Mutants of a minibinder against an NLR-family target

Target, NACHT LRR and PYD domain-containing protein (possibly one domain of it): MKDQSVQEEIREYLTSEDRSKILSLAHCSALAYTLQISEVVLDVFDLKEYKTSEEGRRRLLPAVRGCRKALLTDCELTDTSCEVLVPALSSNSSHLRELDLSNNDLKDSGVKLLSTGLGNPHCKLETLRSVFFYLISK
Starting binder, a 92-residue minibinder: SAEIEREARRNYRRLKRGVRLYARYKDELLANPEKRKLADDLEVGIGRAVIRYYKYAYARNTPEAAEAAEAFRRKIEPLLKAVRRVERVMGQ

This is the structural model for those sequences.
Amino acid sequence: MKDQSVQEEIREYLTSEDRSKILSLAHCSALAYTLQISEVVLDVFDLKEYKTSEEGRRRLLPAVRGCRKALLTDCELTDTSCEVLVPALSSNSSHLRELDLSNNDLKDSGVKLLSTGLGNPHCKLETLRSVFFYLISK
Amino acid sequence: SAEIEREARRNYRRLKRGVRLYARYKDELLANPEKRKLADDLEVGIGRAVIRYYKYAYARNTPEAAEAAEAFRRKIEPLLKAVRRVERVMGQ
């Protein structure tokens, strides 16, 4: 019942729309899973909305495939976050059209990883905000 | 083909110029409510063109190269318009 209890708590969390509660790592994993399997595609996924740790935010990143617009601004994301983000961008199940990565220290290594996902035929992005200086500097 | 690659390299240089212009002036433009839209339009133009650049880079040695290069060119045109507006306002 432990795994099912976390899933029920996440369903209640989503239904209430109350974002004041701090999410544990287990809840972040369950939330990401729930959003990925949902047949309803979110218009906007705003990572700052979810109160959690750096690791919790990393666990939420796969959820971007279930939304049209991902706001990942100022979320303490790093180059290791790009290792999680790129597969989500490149998935044939991804719905993502717009991505904002403003105010994160992704480093050259993270941006290089990101560029490999952007060209993938499954990546449906139409626009990208904020990191293009590093992508183009070559 | 060599013609496709030359055109894509020219458009890549135009994209880089747009990125440099945005980096140079974004803070000044965003701080002024009357000029904020210029910065927003330039950023949108860059972001759309960057996506198409990497799609072209992926496709350049395949039969889809010409289509990908054309899609990139189509995003460069509105970017250049946004660049010219910023240059005009900033006295470039």
């Amino acid at each position: 019942m432990k795994d099912q209890s976390v899933q029920e708590e996440i369903r209640e969390y989503l239904t209430s729309e109350d974002r004041s509660k701090i999410l544990s790592l287990a809840h972040c994993s369950a939330l990401a899973y729930t959003l990925q399997i949902s047949e309803v595609v979110l218009d906007v996924f705003d990572l700052k909305e979810y109160k959690t740790s750096e690791e919790g935010r990393r666990r939420l990143l796969p959820a971007v495939r279930g939304c049209r617009k991902a706001l990942l601004t100022d979320c303490e994301l790093t180059d290791t976050s790009c290792e999680v983000l790129v597969p989500a961008l490149s998935s044939n199940s991804s719905h993502l059209r717009e991505l904002d990565l403003s105010n994160n220290d992704l480093k050259d290594s993270g941006v290089k990883l990101l560029s490999t996902g952007l060209g993938n035929p499954h990546c449906k992005l139409e626009t990208l905000r904020s990191v293009f200086f590093y992508l183009i500097s070559k | 083909s060599a013609e496709i690659e030359r055109e894509a390299r020219r458009n890549y240089r135009r994209l880089k110029r747009g990125v440099r212009l945005y980096a140079r002036y974004k803070d000044e433009l965003l701080a002024n409510p009357e000029k904020r839209k210029l910065a927003d339009d330039l950023e949108v133009g860059i972001g759309r063109a960057v996506i198409r650049y990497y799609k072209y880079a992926y496709a350049r040695n395949t039969p889809e190269a010409a289509e990908a290069a054309e899609a990139f060119r189509r995003k460069i045109e509105p970017l250049l318009k946004a660049v010219r507006r910023v240059e005009r306002v900033m006295g470039q």

The binder was modeled against the C-terminal part of the target chain shown. There the target offered Ser115, Leu118 and Gly119, a loop through Asn120, Pro121 and Cys123, a strand of Thr127, Leu128 and Arg129, and a last helix exposing Phe132, Phe133 and Ile136. The surface was therefore mostly greasy, with a positive charge at Arg129 and open backbone in the loop.

Two binder helices faced it in the starting model. On helix 1, Tyr12, Leu15, Lys16, Val19, Tyr22 and Ala23 lay along the target's last helix. On helix 2, Glu43 paired with Arg129, Ile46 and Val50 met Phe132, Ile51 sat against the strand, and Tyr54, Lys55 and Tyr58 reached the loop and its neighbors.

All structures and all changes in binding described here were computed, and none was confirmed by experiment. Each mutant was compared with the parent sequence, meaning the best design up to that point.

1. If the Val44Ile mutant were tested, it would be expected to come out level with the parent sequence, which was kept. Val44, on binder helix 2, made only light contact with target Thr127 and Arg129. Ile44 still touched Arg129 lightly, without steady contact to Thr127. The two side chains are both nonpolar and differ little in size, which probably explains the small effect.

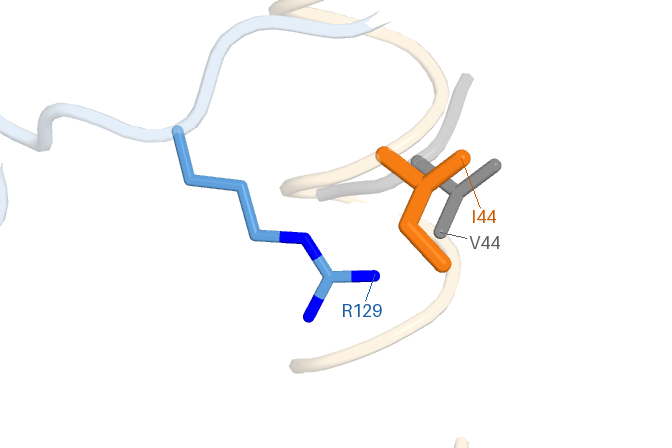
Close-up of Val44Ile with target Arg129; the old side chain is gray, the new one orange and the target blue. The close-ups each come from a single predicted structure, whose polar contacts are dashed; the description keeps to bonds found in a majority of the models.

2. The Tyr58Leu mutant's predicted grip on the target was looser than before, so the parent sequence was retained. Tyr58, toward the end of binder helix 2, had rested against target Gly119, Asn120 and Pro121. Leu58 kept only the contact with Gly119. Leu is smaller and has no aromatic ring, and it was probably less able to cover this loop.

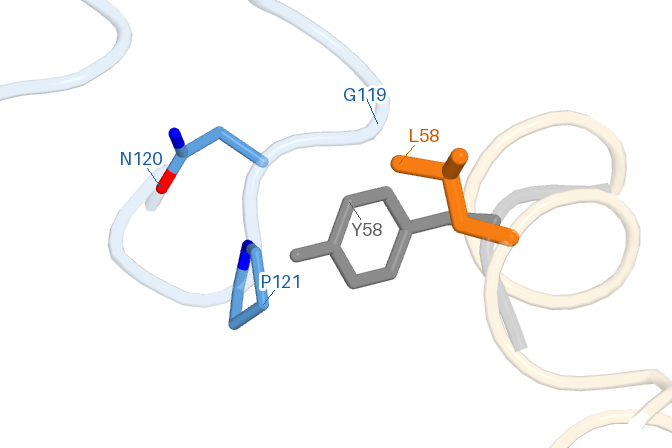
Close-up of Tyr58Leu with target Gly119, Asn120 and Pro121.

3. What was modeled in this case was Ile51Glu, and it appeared to impair binding to the target severely; the parent sequence stayed in place. Ile51, midway along the binder's interface helix, had nestled against target Leu125, Glu126, Thr127 and Leu128. With Glu51 the prediction gave no dependable arrangement of the complex, so its contacts could not be read. A likely reason is that a charged side chain was poorly suited to a spot lined by two leucines.

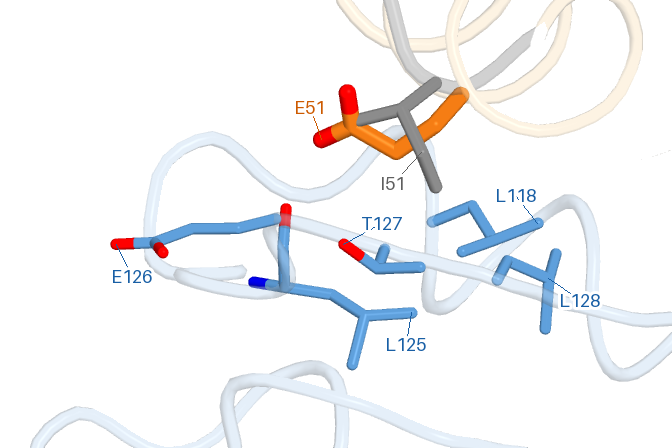
Close-up of Ile51Glu with target Leu118, Leu125, Glu126, Thr127 and Leu128.

4. If the Lys55Glu mutant were tested, it would be expected to come out far behind the parent sequence, which was kept. Lys55, on binder helix 2, used its side chain to hydrogen-bond to the backbone of target Leu118, Asn120 and Cys123, and it also lay against Gly119. The Glu55 complex could not be placed with confidence. The acidic side chain probably could not stand in for Lys at this stretch of backbone.

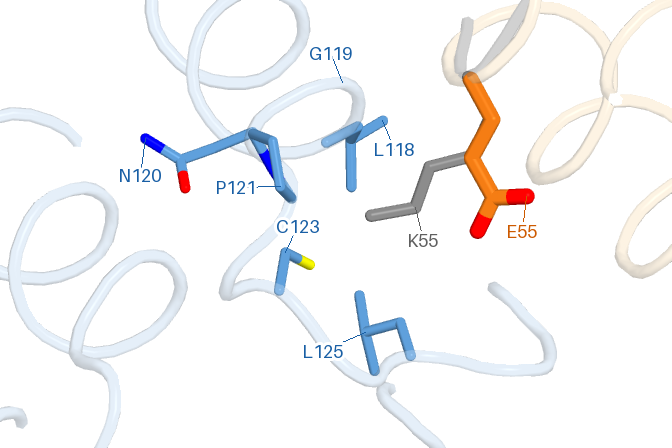
Close-up of Lys55Glu, laid onto the earlier design's pose, with target Leu118, Gly119, Asn120, Pro121, Cys123 and Leu125.

5. The Lys55Leu mutant's predicted grip on the target was much looser than before, and the parent sequence was again retained. The position was the same as in the previous mutant, with Lys55 bonded to the backbone of target Leu118, Asn120 and Cys123. Leu55 carried no charge, yet the model again offered no trustworthy pose. Leu has a purely nonpolar side chain that cannot form hydrogen bonds, which may account for the predicted loss.

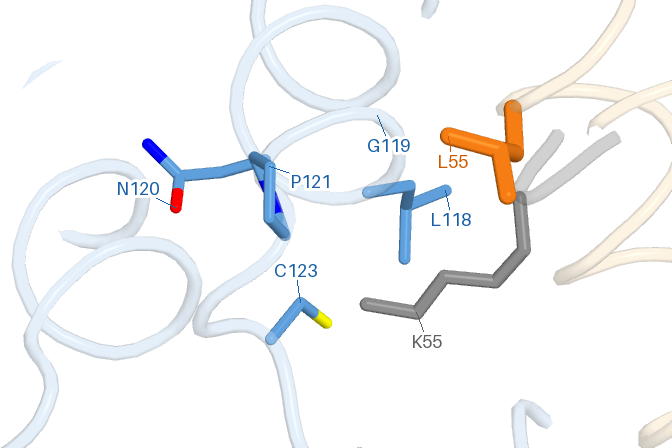
Close-up of Lys55Leu with target Leu118, Gly119, Asn120, Pro121 and Cys123.

6. What was modeled in this case was Arg36Trp, and it appeared to enhance binding to the target; this mutant became the new parent sequence. Residue 36 lies ahead of the interface residues of binder helix 2. Neither Arg36 nor Trp36 made steady contact with the target. The contacts therefore do not explain the predicted gain, and any effect would have to be indirect.

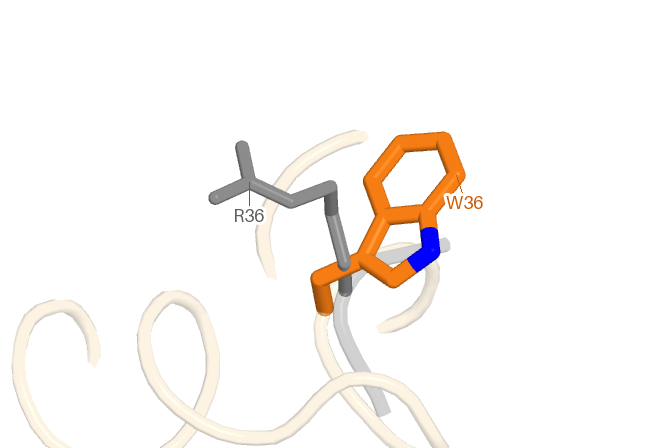
Close-up of Arg36Trp, with no target residue close enough to be drawn.

7. If the Glu43Phe mutant were tested, it would be expected to come out behind the parent sequence, so Trp36 was carried on with Glu43 unchanged. Glu43, near the start of the binder's helix 2 interface, formed a salt bridge with target Arg129 and a hydrogen bond to Ser130, and it touched Phe132. Phe43 lay against Ser102, Arg129, Ser130 and Val131 instead. Binder Val19 and Ile46 also lost their contacts with Phe132. A nonpolar ring could replace neither polar link, which may be why the added contacts did not help.

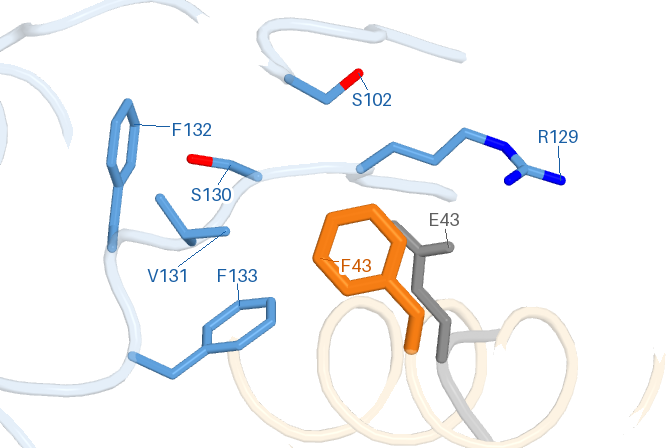
Close-up of Glu43Phe with target Ser102, Arg129, Ser130, Val131, Phe132 and Phe133.

8. The Lys16Asp mutant's predicted grip on the target was no tighter or looser than before, and the parent sequence was kept. Lys16, on binder helix 1, had brushed target Ile136 and Lys138 only lightly. Asp16 made no steady contact, and binder Ala23 lost its contact with Phe133. Even a reversal of charge made little difference here, probably because the original side chain was contributing little.

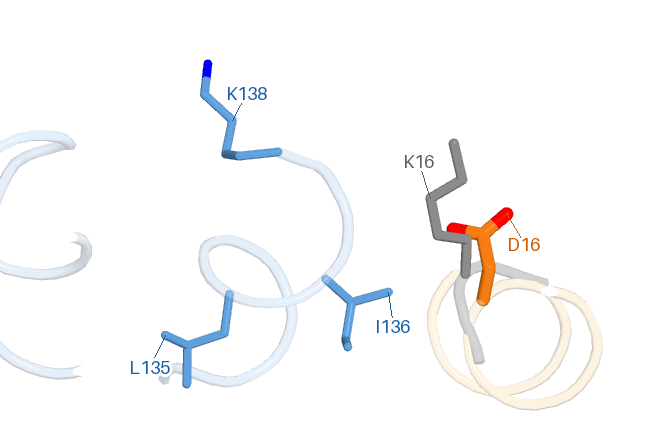
Close-up of Lys16Asp with target Leu135, Ile136 and Lys138.

9. What was modeled in this case was Val44Trp, and it appeared to impair binding to the target; the parent sequence was not replaced. Val44 had only grazed target Arg129, whereas Trp44 lay firmly against both Thr127 and Arg129. The mutant thus made more contact, yet was predicted to bind less well. The slightly larger Ile had been tolerated at this position, so the much greater bulk of Trp may have been the problem.

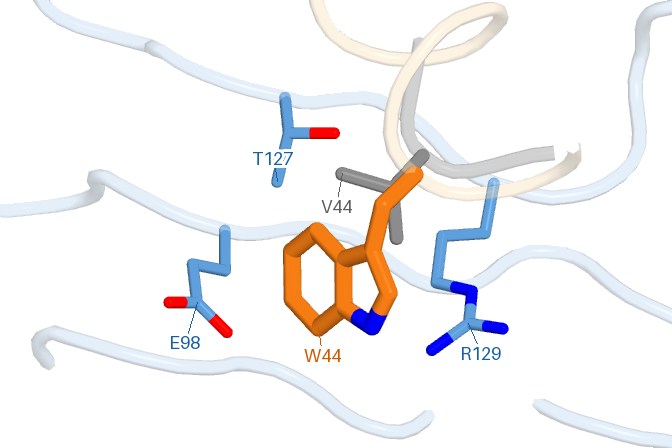
Close-up of Val44Trp with target Glu98, Thr127 and Arg129.

10. If the Lys55Gln mutant were tested, it would be expected to come out level with the parent sequence, which remained in use. Gln55 kept side-chain hydrogen bonds to the backbone of target Leu118 and Asn120, but lost the one to Cys123 and the contact with Gly119. Gln is uncharged, so a positive charge did not seem essential at this position. The ability to hydrogen-bond, which Leu55 lacked, probably mattered more.

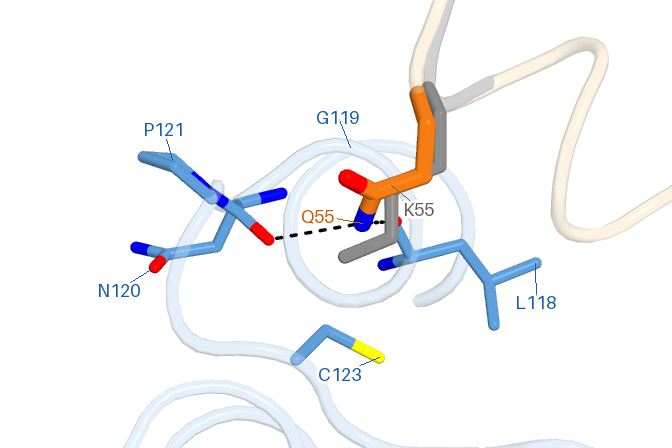
Close-up of Lys55Gln with target Leu118, Gly119, Asn120, Pro121 and Cys123.

11. The Ile46Arg mutant's predicted grip on the target was far looser than before, so Ile46 was kept in the parent sequence. Ile46, on binder helix 2, had pressed against the aromatic side chain of target Phe132. No reliable complex was obtained with Arg46, and its contacts remain unknown. A long, charged side chain was probably a poor replacement for a greasy one beside Phe132.

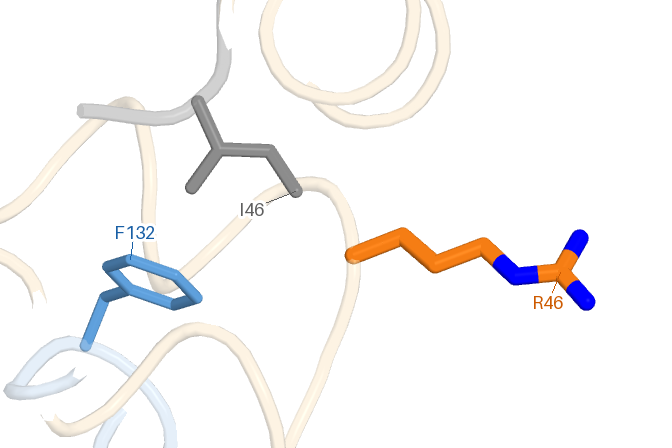
Close-up of Ile46Arg, laid onto the earlier design's pose, with target Phe132.

12. What was modeled in this case was Ala23Ser, and it appeared to leave binding to the target unaffected; the parent sequence was kept. Ala23, on binder helix 1, had touched target Phe133, and Ser23 made no steady contact. Binder Val19, Glu43 and Ile46 also lost their contacts with Phe132. Judged by those losses alone, the mutant might have been expected to fall behind, so the contacts do not explain the level result.

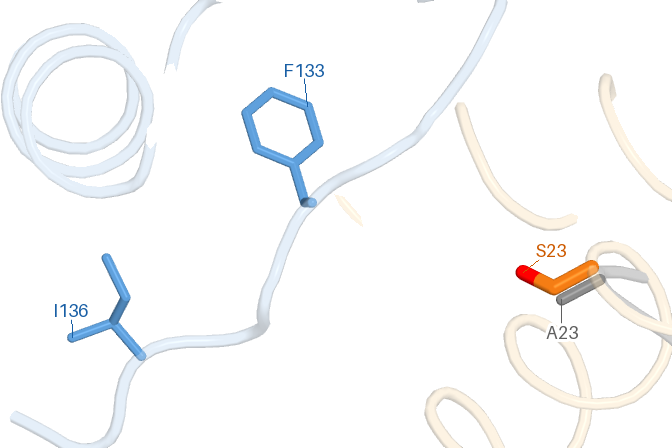
Close-up of Ala23Ser with target Phe133 and Ile136.

13. If the Tyr12Leu mutant were tested, it would be expected to come out level with the parent sequence, which was left unchanged. Tyr12, near the start of the binder's helix 1 contact face, had touched target Ile136 in the starting model. In the parent used here it made no steady contact, and neither did Leu12. With so little at stake at the interface, a small effect was unsurprising.

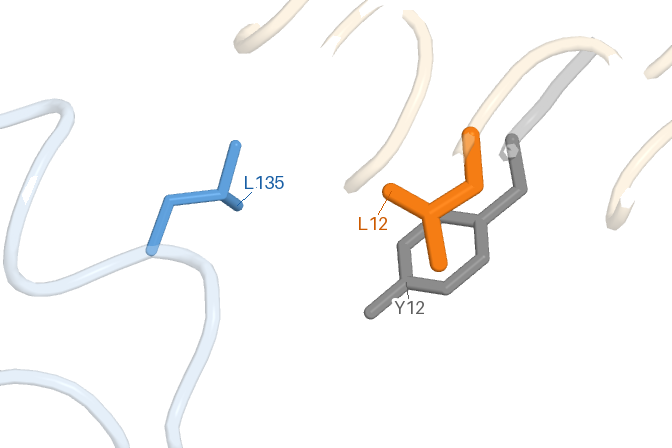
Close-up of Tyr12Leu with target Leu135.

14. The Glu43Asn mutant's predicted grip on the target was tighter than before, and it became the new parent sequence, carrying Trp36 and Asn43. Glu43 had held target Arg129 by a salt bridge, bonded to Ser130 and touched Phe132. Asn43 gave up the salt bridge and Phe132, but stayed against Arg129 and hydrogen-bonded to the backbone of Ser130. Nearby, binder Val44 gained contacts with Thr127 and Arg129, and Arg48 gained a hydrogen bond to Thr127, while Ala23 lost Phe133. A small polar side chain, unlike Phe, could keep a hydrogen bond here, which may have helped.

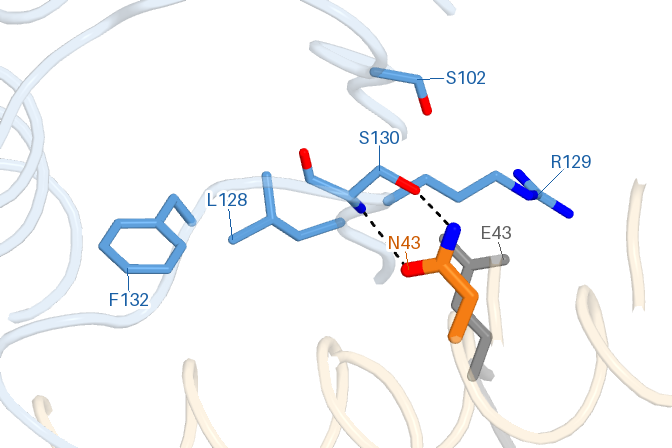
Close-up of Glu43Asn with target Ser102, Leu128, Arg129, Ser130 and Phe132.

15. What was modeled in this case was Ile51Met, and it appeared to impair binding to the target severely; the parent sequence was kept. Ile51 had again sat against target Leu125, Glu126, Thr127 and Leu128. For Met51 the modeling settled on no convincing pose. Met is nonpolar too, so greasiness alone did not seem to be enough; its longer, more flexible side chain may have fitted less well than the compact, branched Ile.

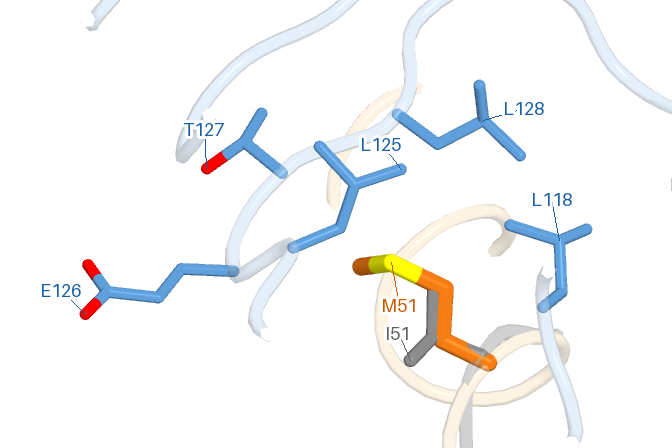
Close-up of Ile51Met with target Leu118, Leu125, Glu126, Thr127 and Leu128.

16. If the Lys55Arg mutant were tested, it would be expected to come out level with the parent sequence, which was retained. Arg55 kept side-chain hydrogen bonds to the backbone of target Leu118 and Cys123 and lay against Cys123, but lost the bond to Asn120 and the contact with Gly119. On helix 1, binder Leu15 moved from Ile136 to Leu135, and Tyr12 lost its contacts with Ile136. Like Gln, Arg could still hydrogen-bond to the loop, which probably preserved the predicted binding.

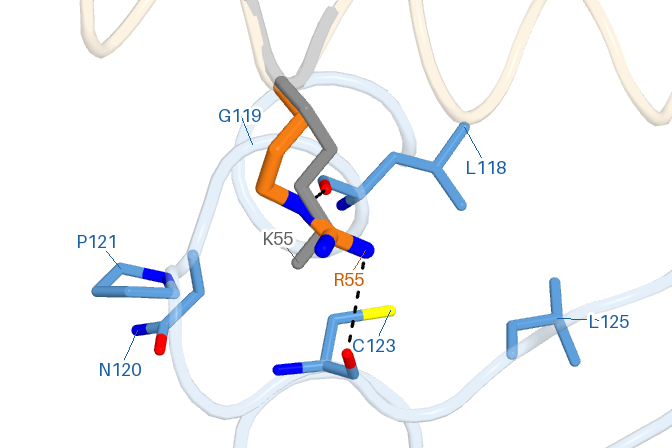
Close-up of Lys55Arg with target Leu118, Gly119, Asn120, Pro121, Cys123 and Leu125.

17. The Tyr54Ala mutant's predicted grip on the target was tighter than before, and it replaced the parent sequence. Tyr54, on binder helix 2, had lain against target Ser115, Leu118 and Ile136. Ala54 kept only Leu118, and binder Tyr12 and Leu15 lost their contacts with Ile136. The contacts became fewer, so they do not explain the predicted gain; at most, they suggest that a large aromatic side chain was not needed here.

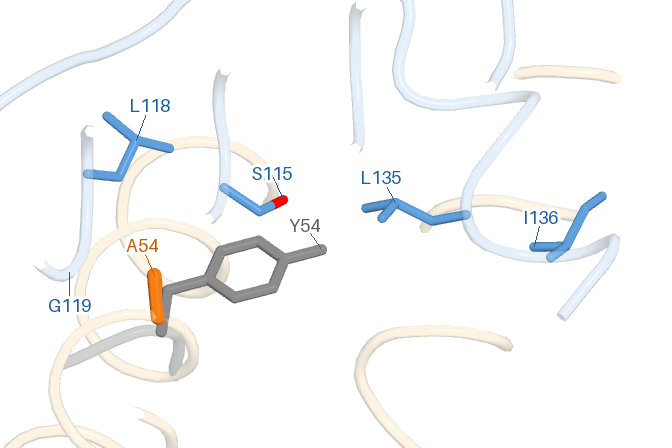
Close-up of Tyr54Ala with target Ser115, Leu118, Gly119, Leu135 and Ile136.

The last mutant was the best design overall, with Arg36Trp, Glu43Asn and Tyr54Ala combined. Its binding was predicted to be far better than that of the starting binder, and its modeled interface was a confident one.

Final binder: SAEIEREARRNYRRLKRGVRLYARYKDELLANPEKWKLADDLNVGIGRAVIRYAKYAYARNTPEAAEAAEAFRRKIEPLLKAVRRVERVMGQ

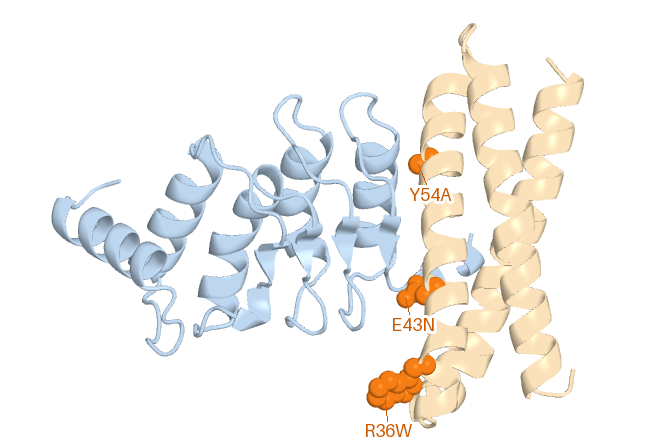
The whole final complex, with the target pale blue, the binder pale orange and the side chains that differ from the start shown as orange spheres.

What this target wants from a binder, as far as the predictions go, is a helix like binder helix 2, greasy in its middle and able to hydrogen-bond toward the loop. At position 51, facing Leu125 to Leu128, they favored Ile strongly; both Glu and Met were costly. At position 46, against Phe132, they favored a nonpolar side chain over Arg. Val19 and Val50 also met Phe132 in the final model, though neither was varied.

At position 55, the predictions favored a side chain that can hydrogen-bond to the loop backbone: Lys, Gln and Arg ranked alike, while Leu and Glu were far worse. At position 58, Tyr was favored over Leu beside Gly119 and Pro121. Near Arg129 and Ser130, position 43 favored small, polar Asn over Glu, and Glu over Phe. In the final model, binder Asp40 formed a salt bridge with Arg129, but its value was not tested. Position 44 accepted Val or Ile, but not bulky Trp.

Position 54 favored Ala over Tyr, and position 36 favored Trp over Arg, although the contacts account for neither. On helix 1, the single changes tried at positions 12, 16 and 23 made little difference. The predictions advise against charge at positions 46 and 51, against an acidic or purely nonpolar side chain at position 55, and against judging a mutation by its number of contacts alone.